# A nanobody against acylphosphatase, replacement by replacement

The target was an acylphosphatase from Planctomycetaceae: MCAGSQQPDSSAEAVCLRAIFQGRVQGVGFRYRTSKLASQYPIAGYVKNLSDGTVELVAQAGSKSILDQFFDDMMLMFATNVTDVSIQKSSPDPSCSQFEIKR

The starting nanobody was: QWQLVESGGGLVQAGGSLRLSCTASGFTLSTFLVGWYRQTAGNEREWVAFIGLSGSTYYADSVEGRFTISRDNAKNTVYLQMNSLKPEDTAVYYCAAAPRRLRNGRPEVYWGQGTPVTVSS

Backbone model:
């Protein structure tokens, strides 16, 4: 319940990943479908179009297993759109409690 | 020698139903994410549905409530049950499978050959 829950599934090993998606990823419903998928997971973060035509995704969760499942689902969902992805570990942002679409 | 083979396509009247099957040979499908795509002539493949490793199912808005994806691990098969079919559902339907491996670089996705579906009005 990132959108209002006071009972998050917080674990001691919070993790954050930042990914840059390349390909036919803007203007194709990528951010909307990513946000809809994210609502099925206890994750927070954002998805944002960048000026170079790529999409930035920042996702954080209480475990790496949650993020791995989410990213695997994304890769299949966007199999015909994504031509490359760059993923790196990032520091969790404690002020980020919901998943949102950013501009 | 691995394969994904779709079957179950055909001609059906609007309002009818079809069940598509995607069967893997040479590997165990239960450890893969599996999805269905469709493509009309001159257009890009459109995502339709997939079933995640967590057991969650996801659908494109255009098919939600009418299509159901399911997995039968004993038969190494994933199904797409298509109900209340409309002429706009006419397409070649493709099964896609991806291993559970998040890696930098090009995504690894394996495709079947496709099974045509025609919905007549």
């Amino acid at each position: 319940m990132c959108a209002g829950s006071q009972q998050p599934d917080s674990s001691a090993e919070a993790v954050c990943l930042r990914a840059i998606f390349q390909g036919r990823v803007q203007g194709v419903g990528f951010r909307y479908r990513t946000s809809k998928l994210a609502s099925q997971y206890p994750i927070a973060g954002y998805v944002k179009n960048l000026s170079d035509g790529t999409v930035e995704l920042v996702a954080q969760a209480g475990s790496k297993s949650i993020l791995d499942q989410f990213f695997d689902d994304m890769m299949l969902m966007f199999a015909t759109n994504v031509t490359d992805v760059s993923i790196q570990k990032s520091s969790p942002d404690p002020s980020c409690s919901q998943f949102e679409i950013k501009r | 020698q691995w394969q994904l083979v779709e079957s179950g396509g055909g001609l059906v009247q609007a309002g009818g139903s079809l069940r598509l099957s995607c069967t893997a040979s040479g590997f165990t499908l239960s450890t893969f994410l599996v999805g269905w795509y469709r493509q009309t002539a001159g257009n890009e493949r459109e995502w339709v549905a997939f079933i995640g490793l967590s057991g969650s199912t996801y659908y494109a808005d255009s098919v939600e409530g009418r299509f159901t994806i399911s997995r039968d691990n004993a038969k190494n098969t994933v199904y797409l049950q298509m109900n209340s079919l409309k002429p706009e559902d006419t397409a070649v339907y493709y099964c896609a499978a991806a291993p559970r491996r998040l890696r930098n670089g090009r995504p690894e996705v394996y495709w079947g050959q496709g099974t045509p579906v025609t919905v007549s009005s």

Every structure and outcome here came from computation, and none was measured in the laboratory. Residues are numbered sequentially along each chain, not by an antibody scheme.

The nanobody began with its framework against the target's helices and loops. Binder Leu33, Tyr37, Trp47 and Phe50 gathered around target Leu76 and Met77, while acidic framework residues paired with target Arg24 and Lys36. CDR3 reached across target Phe71 and Met75 to the strand containing Val85. Each step altered the best design so far, called the parent sequence.

Step 1. Gly105Pro, in CDR3, was predicted to be harmful. The glycine's backbone had hydrogen-bonded to target Asp84 and Val85, and the variant could not be placed reliably. Proline lacks an amide hydrogen and restricts the backbone, so it probably suited this pairing poorly.

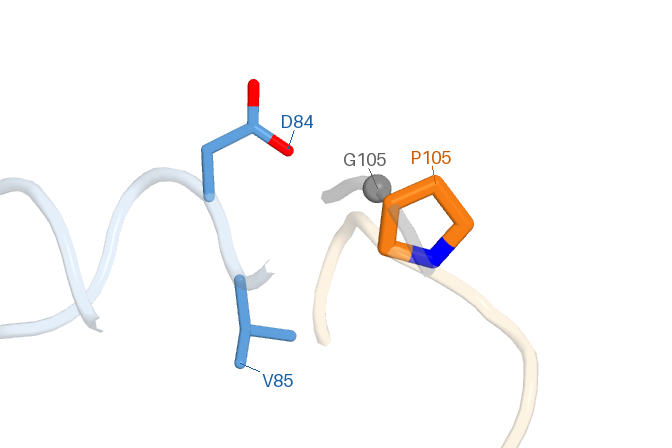
Gly105Pro, with the old residue in gray, the new one in orange and target Asp84 and Val85 in blue. Each close-up shows one of several predicted models, with close polar atoms joined by dashes; a bond that most other predictions lack is treated as absent in the text.

Step 2. Pro107Gln was also predicted to do harm. This CDR3 proline had rested against target Met75 and Val82, whereas glutamine left the complex uncertain. A flexible, polar side chain may have been a poor substitute for a compact ring on that hydrophobic patch.

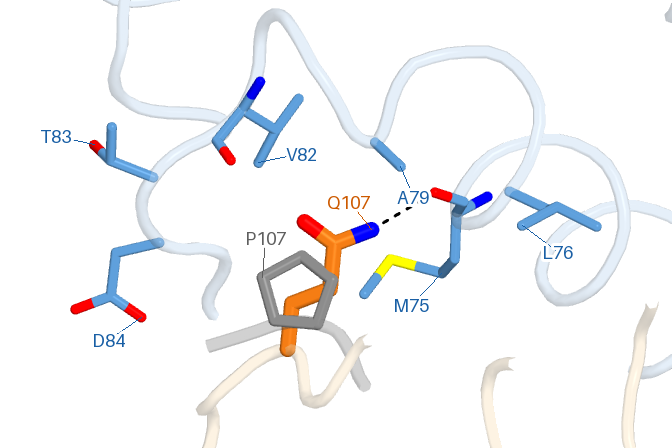
Pro107Gln near target Met75, Leu76, Ala79 and Val82.

Step 3. Leu33Ile, in CDR1, was predicted to be harmless. Isoleucine kept the contacts with target Asp72 and Leu76 and gave up the one with Asp73, apparently at little cost. With no gain, the parent sequence kept leucine.

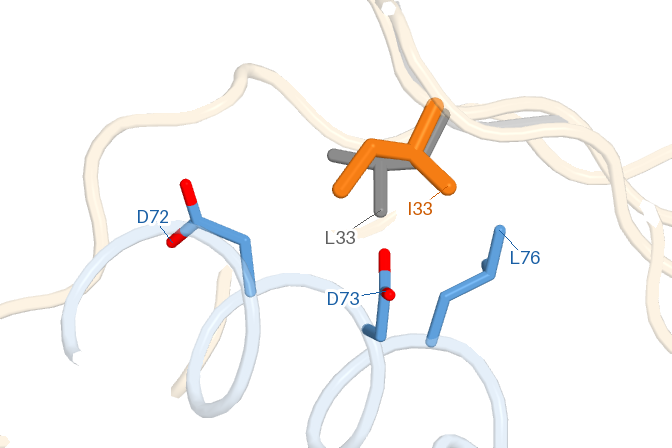
Leu33Ile beside target Asp72, Asp73 and Leu76.

Step 4. Ser54Thr made no appreciable difference to the prediction and was not kept. Both residues only grazed target Gln69 from CDR2, so the added methyl group probably had little to act on.

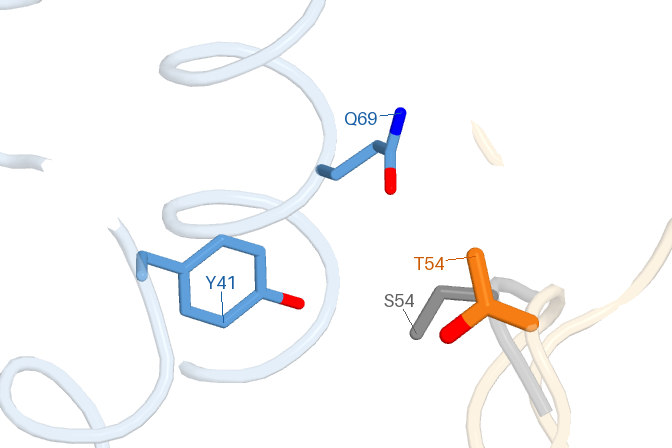
Ser54Thr with target Tyr41 and Gln69.

Step 5. For Gly105Phe, the predicted effect was harmful. No dependable arrangement replaced the glycine's backbone bonds to target Asp84 and Val85. Phenylalanine retains the amide hydrogen that proline lacks, so the two results together suggested a need for glycine's smallness or backbone freedom.

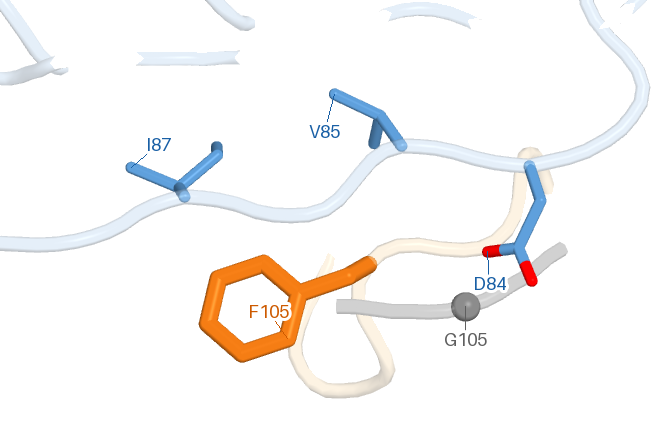
Gly105Phe beside target Asp84, Val85 and Ile87.

Step 6. Gly35Glu, in CDR1, was predicted to be harmful. Glycine had only brushed target Leu76, yet with glutamate the nanobody's position became unclear. There was probably little room for a charged side chain beside that leucine.

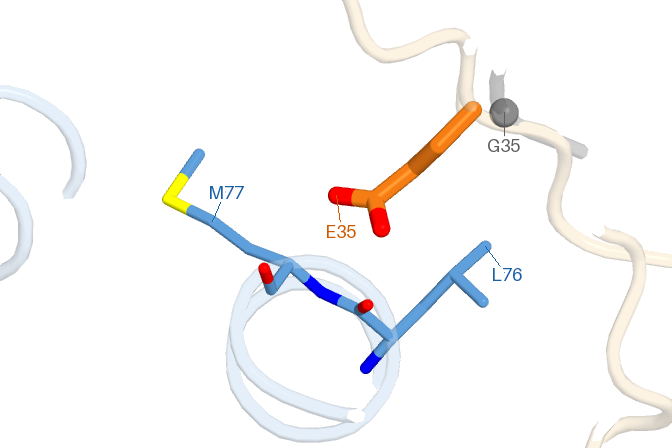
Gly35Glu near target Leu76 and Met77.

Step 7. Phe50Tyr came out as harmless in the prediction. The CDR2 ring still lay against target Asp73 and Leu76, gaining a hydrogen bond to Asp73 while losing contact with Met77. These changes may have offset each other, and phenylalanine stayed.

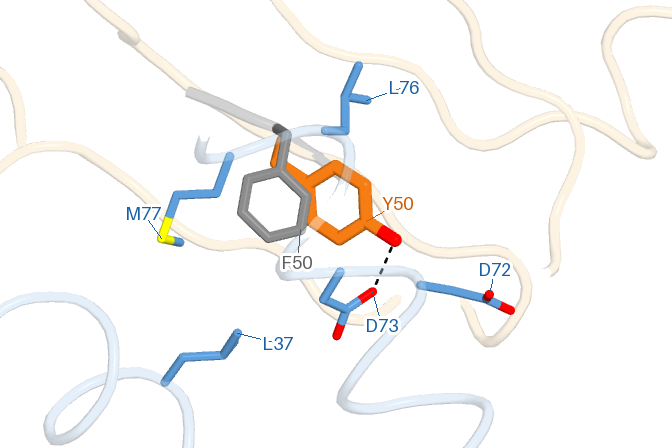
Phe50Tyr among target Asp73, Leu76 and Met77.

Step 8. Tyr58Asp + Asn104Arg was predicted to be harmful. In CDR2, Tyr58 had leaned on target Leu37 and Gln40. In CDR3, Asn104 had touched target Ser86 and hydrogen-bonded to the backbone of Ile87. The variant had no trustworthy placement, and neither replacement could be blamed alone.

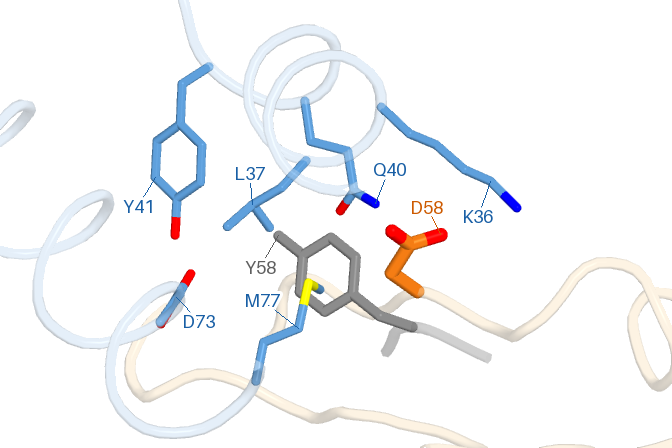
Tyr58Asp with target Lys36, Leu37, Gln40 and Tyr41.

Step 9. Asn104Ser was predicted to be harmless and was not carried forward. Serine preserved the hydrogen bond to the backbone of target Ile87 but not the packing against Ser86, suggesting that a small polar residue sufficed here.

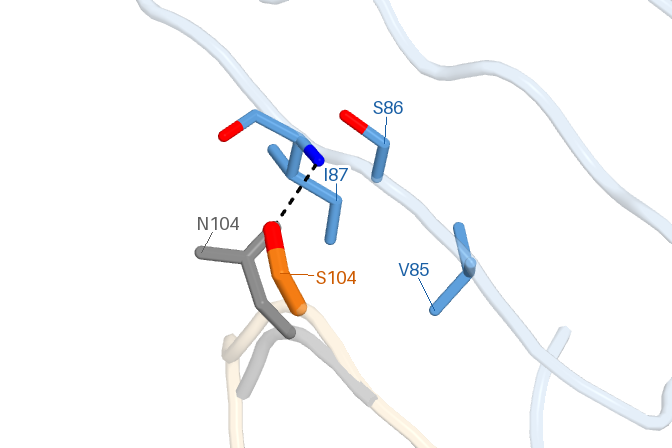
Asn104Ser along target Val85, Ser86 and Ile87.

Step 10. Arg106Gly left the prediction about level, and arginine stayed. This CDR3 residue had skimmed target Thr83 and Asp84, whereas glycine hydrogen-bonded to Asp84 through its backbone. Elsewhere, binder Tyr58 gained a hydrogen bond to target Tyr41, and binder Trp47 lost contact with target Arg33. The long side chain appeared dispensable.

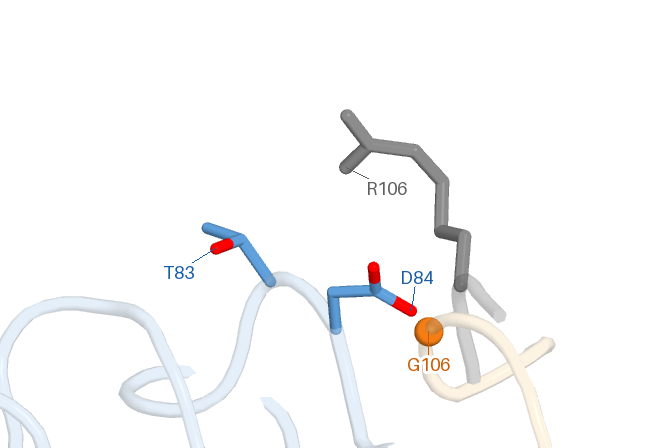
Arg106Gly beside target Thr83 and Asp84.

Step 11. Harm was predicted for Arg100Tyr, in CDR3. Arginine had lain against target Gln69 and formed a salt bridge with Asp72, and the tyrosine variant gave no convincing complex. Losing a positive charge beside this acidic helix was a plausible cause.

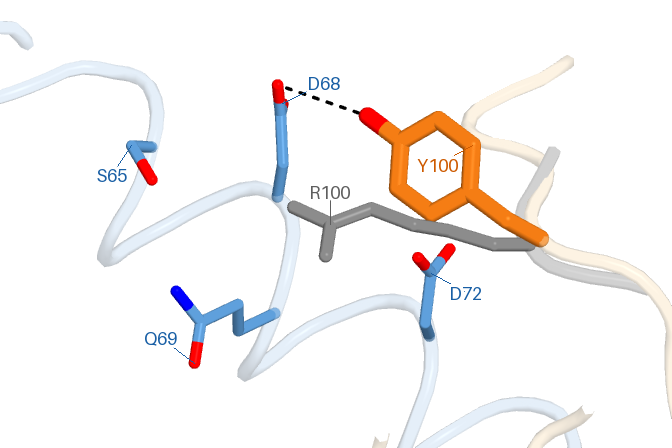
Arg100Tyr near target Asp68, Gln69 and Asp72.

Step 12. Ser56Asn was predicted to be helpful and entered the parent sequence. The CDR2 serine had made no consistent contact, while asparagine just reached target Tyr41 and Asp73. Its longer amide side chain may have suited these polar neighbours, although such faint contacts explained little.

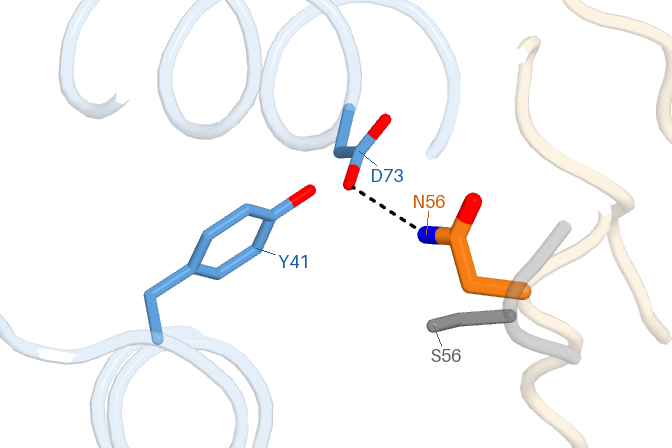
Ser56Asn with target Tyr41 and Asp73.

Step 13. Val109Ala, made on the new parent sequence, was predicted to be harmful. Valine had sat against target Ala79 near the end of CDR3, and trimming it left the docking uncertain. Alanine was perhaps too short to cover that spot.

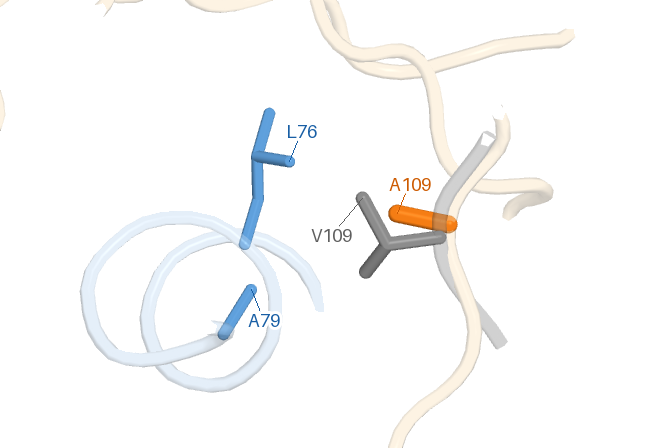
Val109Ala near target Leu76 and Ala79.

Step 14. Tyr58Val + Ala96Trp was predicted to be very harmful. Binder Tyr58 had contacted target Leu37 and Gln40, and Ala96, at the base of CDR3, had lightly touched target Leu76. The variant could not be positioned with confidence. Tryptophan may have crowded the interface, but its effect was not separated from valine's.

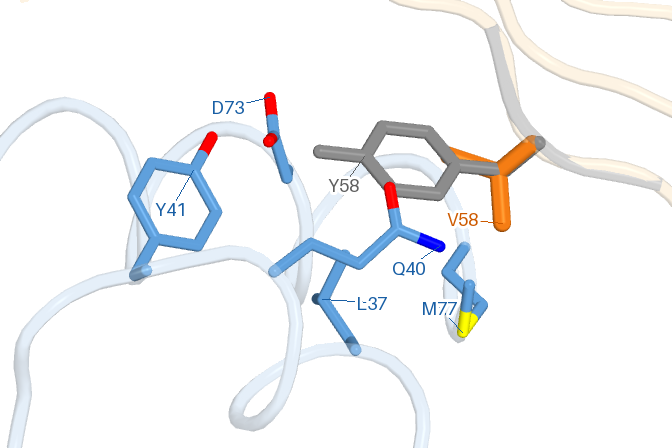
Tyr58Val, laid onto the earlier design's pose, with target Leu37, Gln40 and Tyr41.

Step 15. The prediction marked Arg103Asp as harmful. Arginine had made glancing contact with target Val85 and Ile87, aspartate made no lasting contact, and neighbouring binder Leu102 lost its packing against target Phe71. The charge reversal may have shifted CDR3 away from that hydrophobic site.

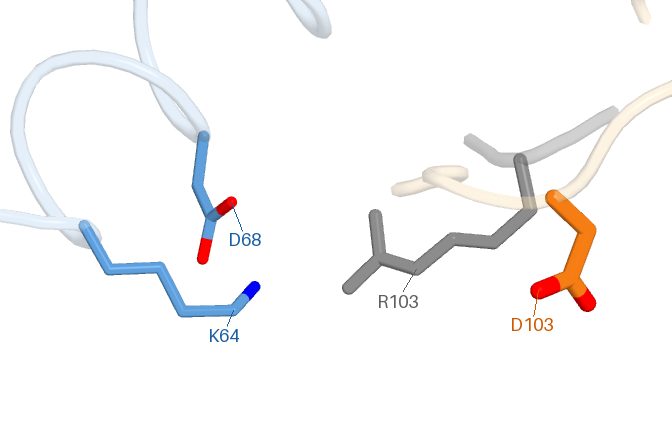
Arg103Asp with target Lys64 and Asp68.

Step 16. Tyr58Gly + Ala98Leu was predicted to be helpful, and both replacements were kept. Glycine gave up the contacts with target Leu37 and Gln40. In CDR3, leucine settled against target Met75 and Leu76, where alanine had scarcely reached Leu76. Binder Tyr37 and Phe50 gained contacts with target Ala79 and Leu37, respectively, and binder Asn56 hydrogen-bonded to target Tyr41. Leucine may have filled a gap while glycine let CDR2 move closer, but neither was tested alone.

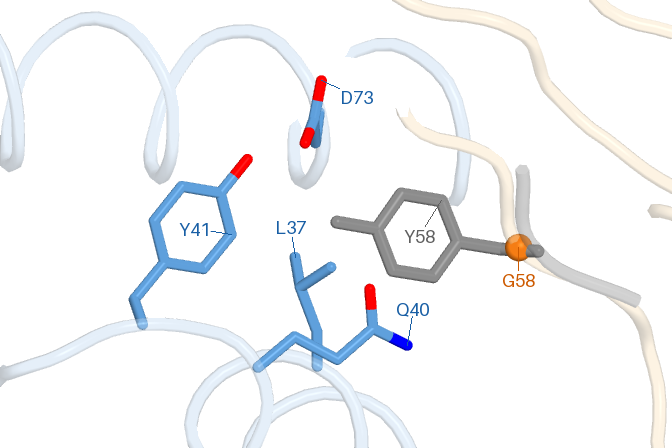
Tyr58Gly with target Leu37, Gln40, Tyr41 and Asp73.

Step 17. Leu33Ala was predicted to be very helpful and joined the parent sequence. By then the CDR1 leucine was packing only against target Asp72, whereas alanine met Leu76. Binder Tyr37 gained a hydrogen bond to the backbone of target Phe78, and binder Arg101 and Leu102 gained contacts with target Asp68 and Met75, respectively. Equally bulky isoleucine had changed little in an earlier parent sequence, so reduced size plausibly allowed a closer fit.

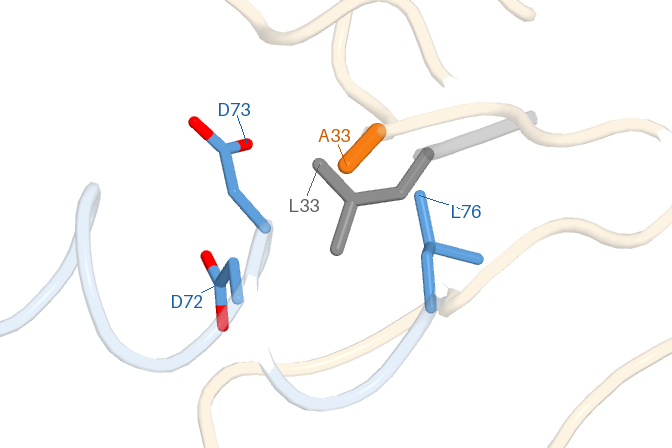
Leu33Ala beside target Asp72, Asp73 and Leu76.

Step 18. Val109Lys had a harmful predicted effect. Lysine still contacted target Ala79 and added a hydrogen bond to its backbone, but binder Tyr37 lost its bonds to the backbones of target Met77, Phe78 and Ala79. Together with the alanine result, this suggested that valine's intermediate size and nonpolar surface suited the site.

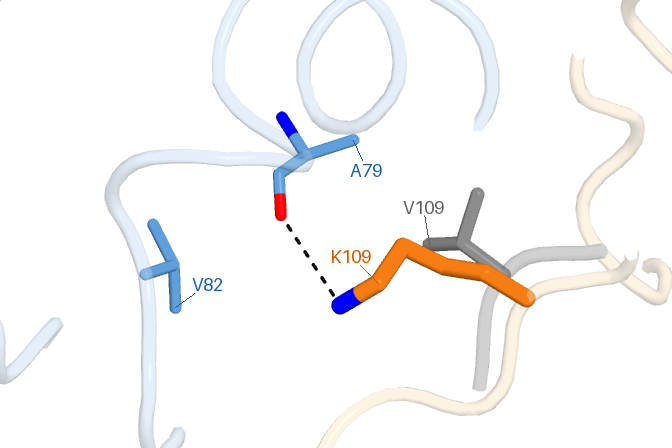
Val109Lys near target Ala79 and Val82.

The best design was that of step 17, carrying Leu33Ala + Ser56Asn + Tyr58Gly + Ala98Leu. It was predicted to be far better than the start, although its modelled interface was only moderately certain.

Its sequence was: QWQLVESGGGLVQAGGSLRLSCTASGFTLSTFAVGWYRQTAGNEREWVAFIGLSGNTGYADSVEGRFTISRDNAKNTVYLQMNSLKPEDTAVYYCAALPRRLRNGRPEVYWGQGTPVTVSS

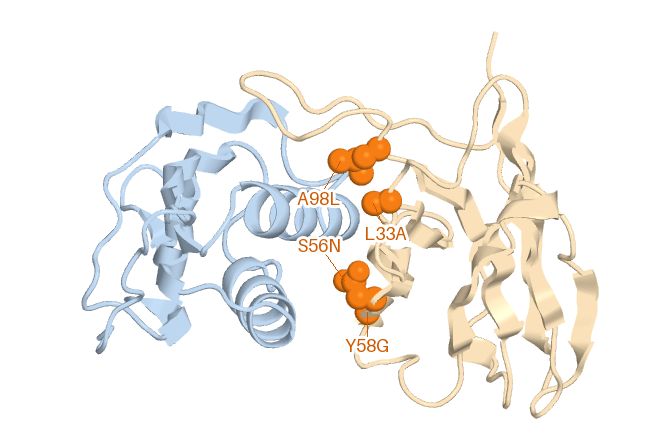
The whole final complex, with the target in pale blue, the binder in pale orange and side chains that differ from the start as orange spheres.

Against this target, the predictions favored close hydrophobic packing around Met75, Leu76 and Met77. The binder supplied aromatic rings at Trp47 and Phe50, a small side chain at Ala33, and nonpolar ones at Leu98, Leu102 and Pro107, with the benefit of Leu98 seen only alongside Gly58. Binder Tyr37 hydrogen-bonded to the target backbone from Leu76 to Ala79, while binder Val109 and Trp111 covered target Ala79.

Around that core, the favored design had polar partners. Binder Gly105 paired with the backbone of target Val85, a small polar residue at binder position 104 met the backbone of target Ile87, and binder Asn56 bonded to target Tyr41 and Asp73. Acidic binder residues Glu44, Asp61 and Glu64 faced target Arg24 and Lys36. A CDR3 arginine faced target Asp72, a role held by Arg100 at the start and Arg101 at the end.

In the binder, the predictions disfavored proline or bulk at position 105, glutamate at 35, glutamine at 107, tyrosine at 100, aspartate at 103, and either alanine or lysine at 109. They also suggested that a new hydrogen bond was not enough by itself when neighbouring contacts were lost.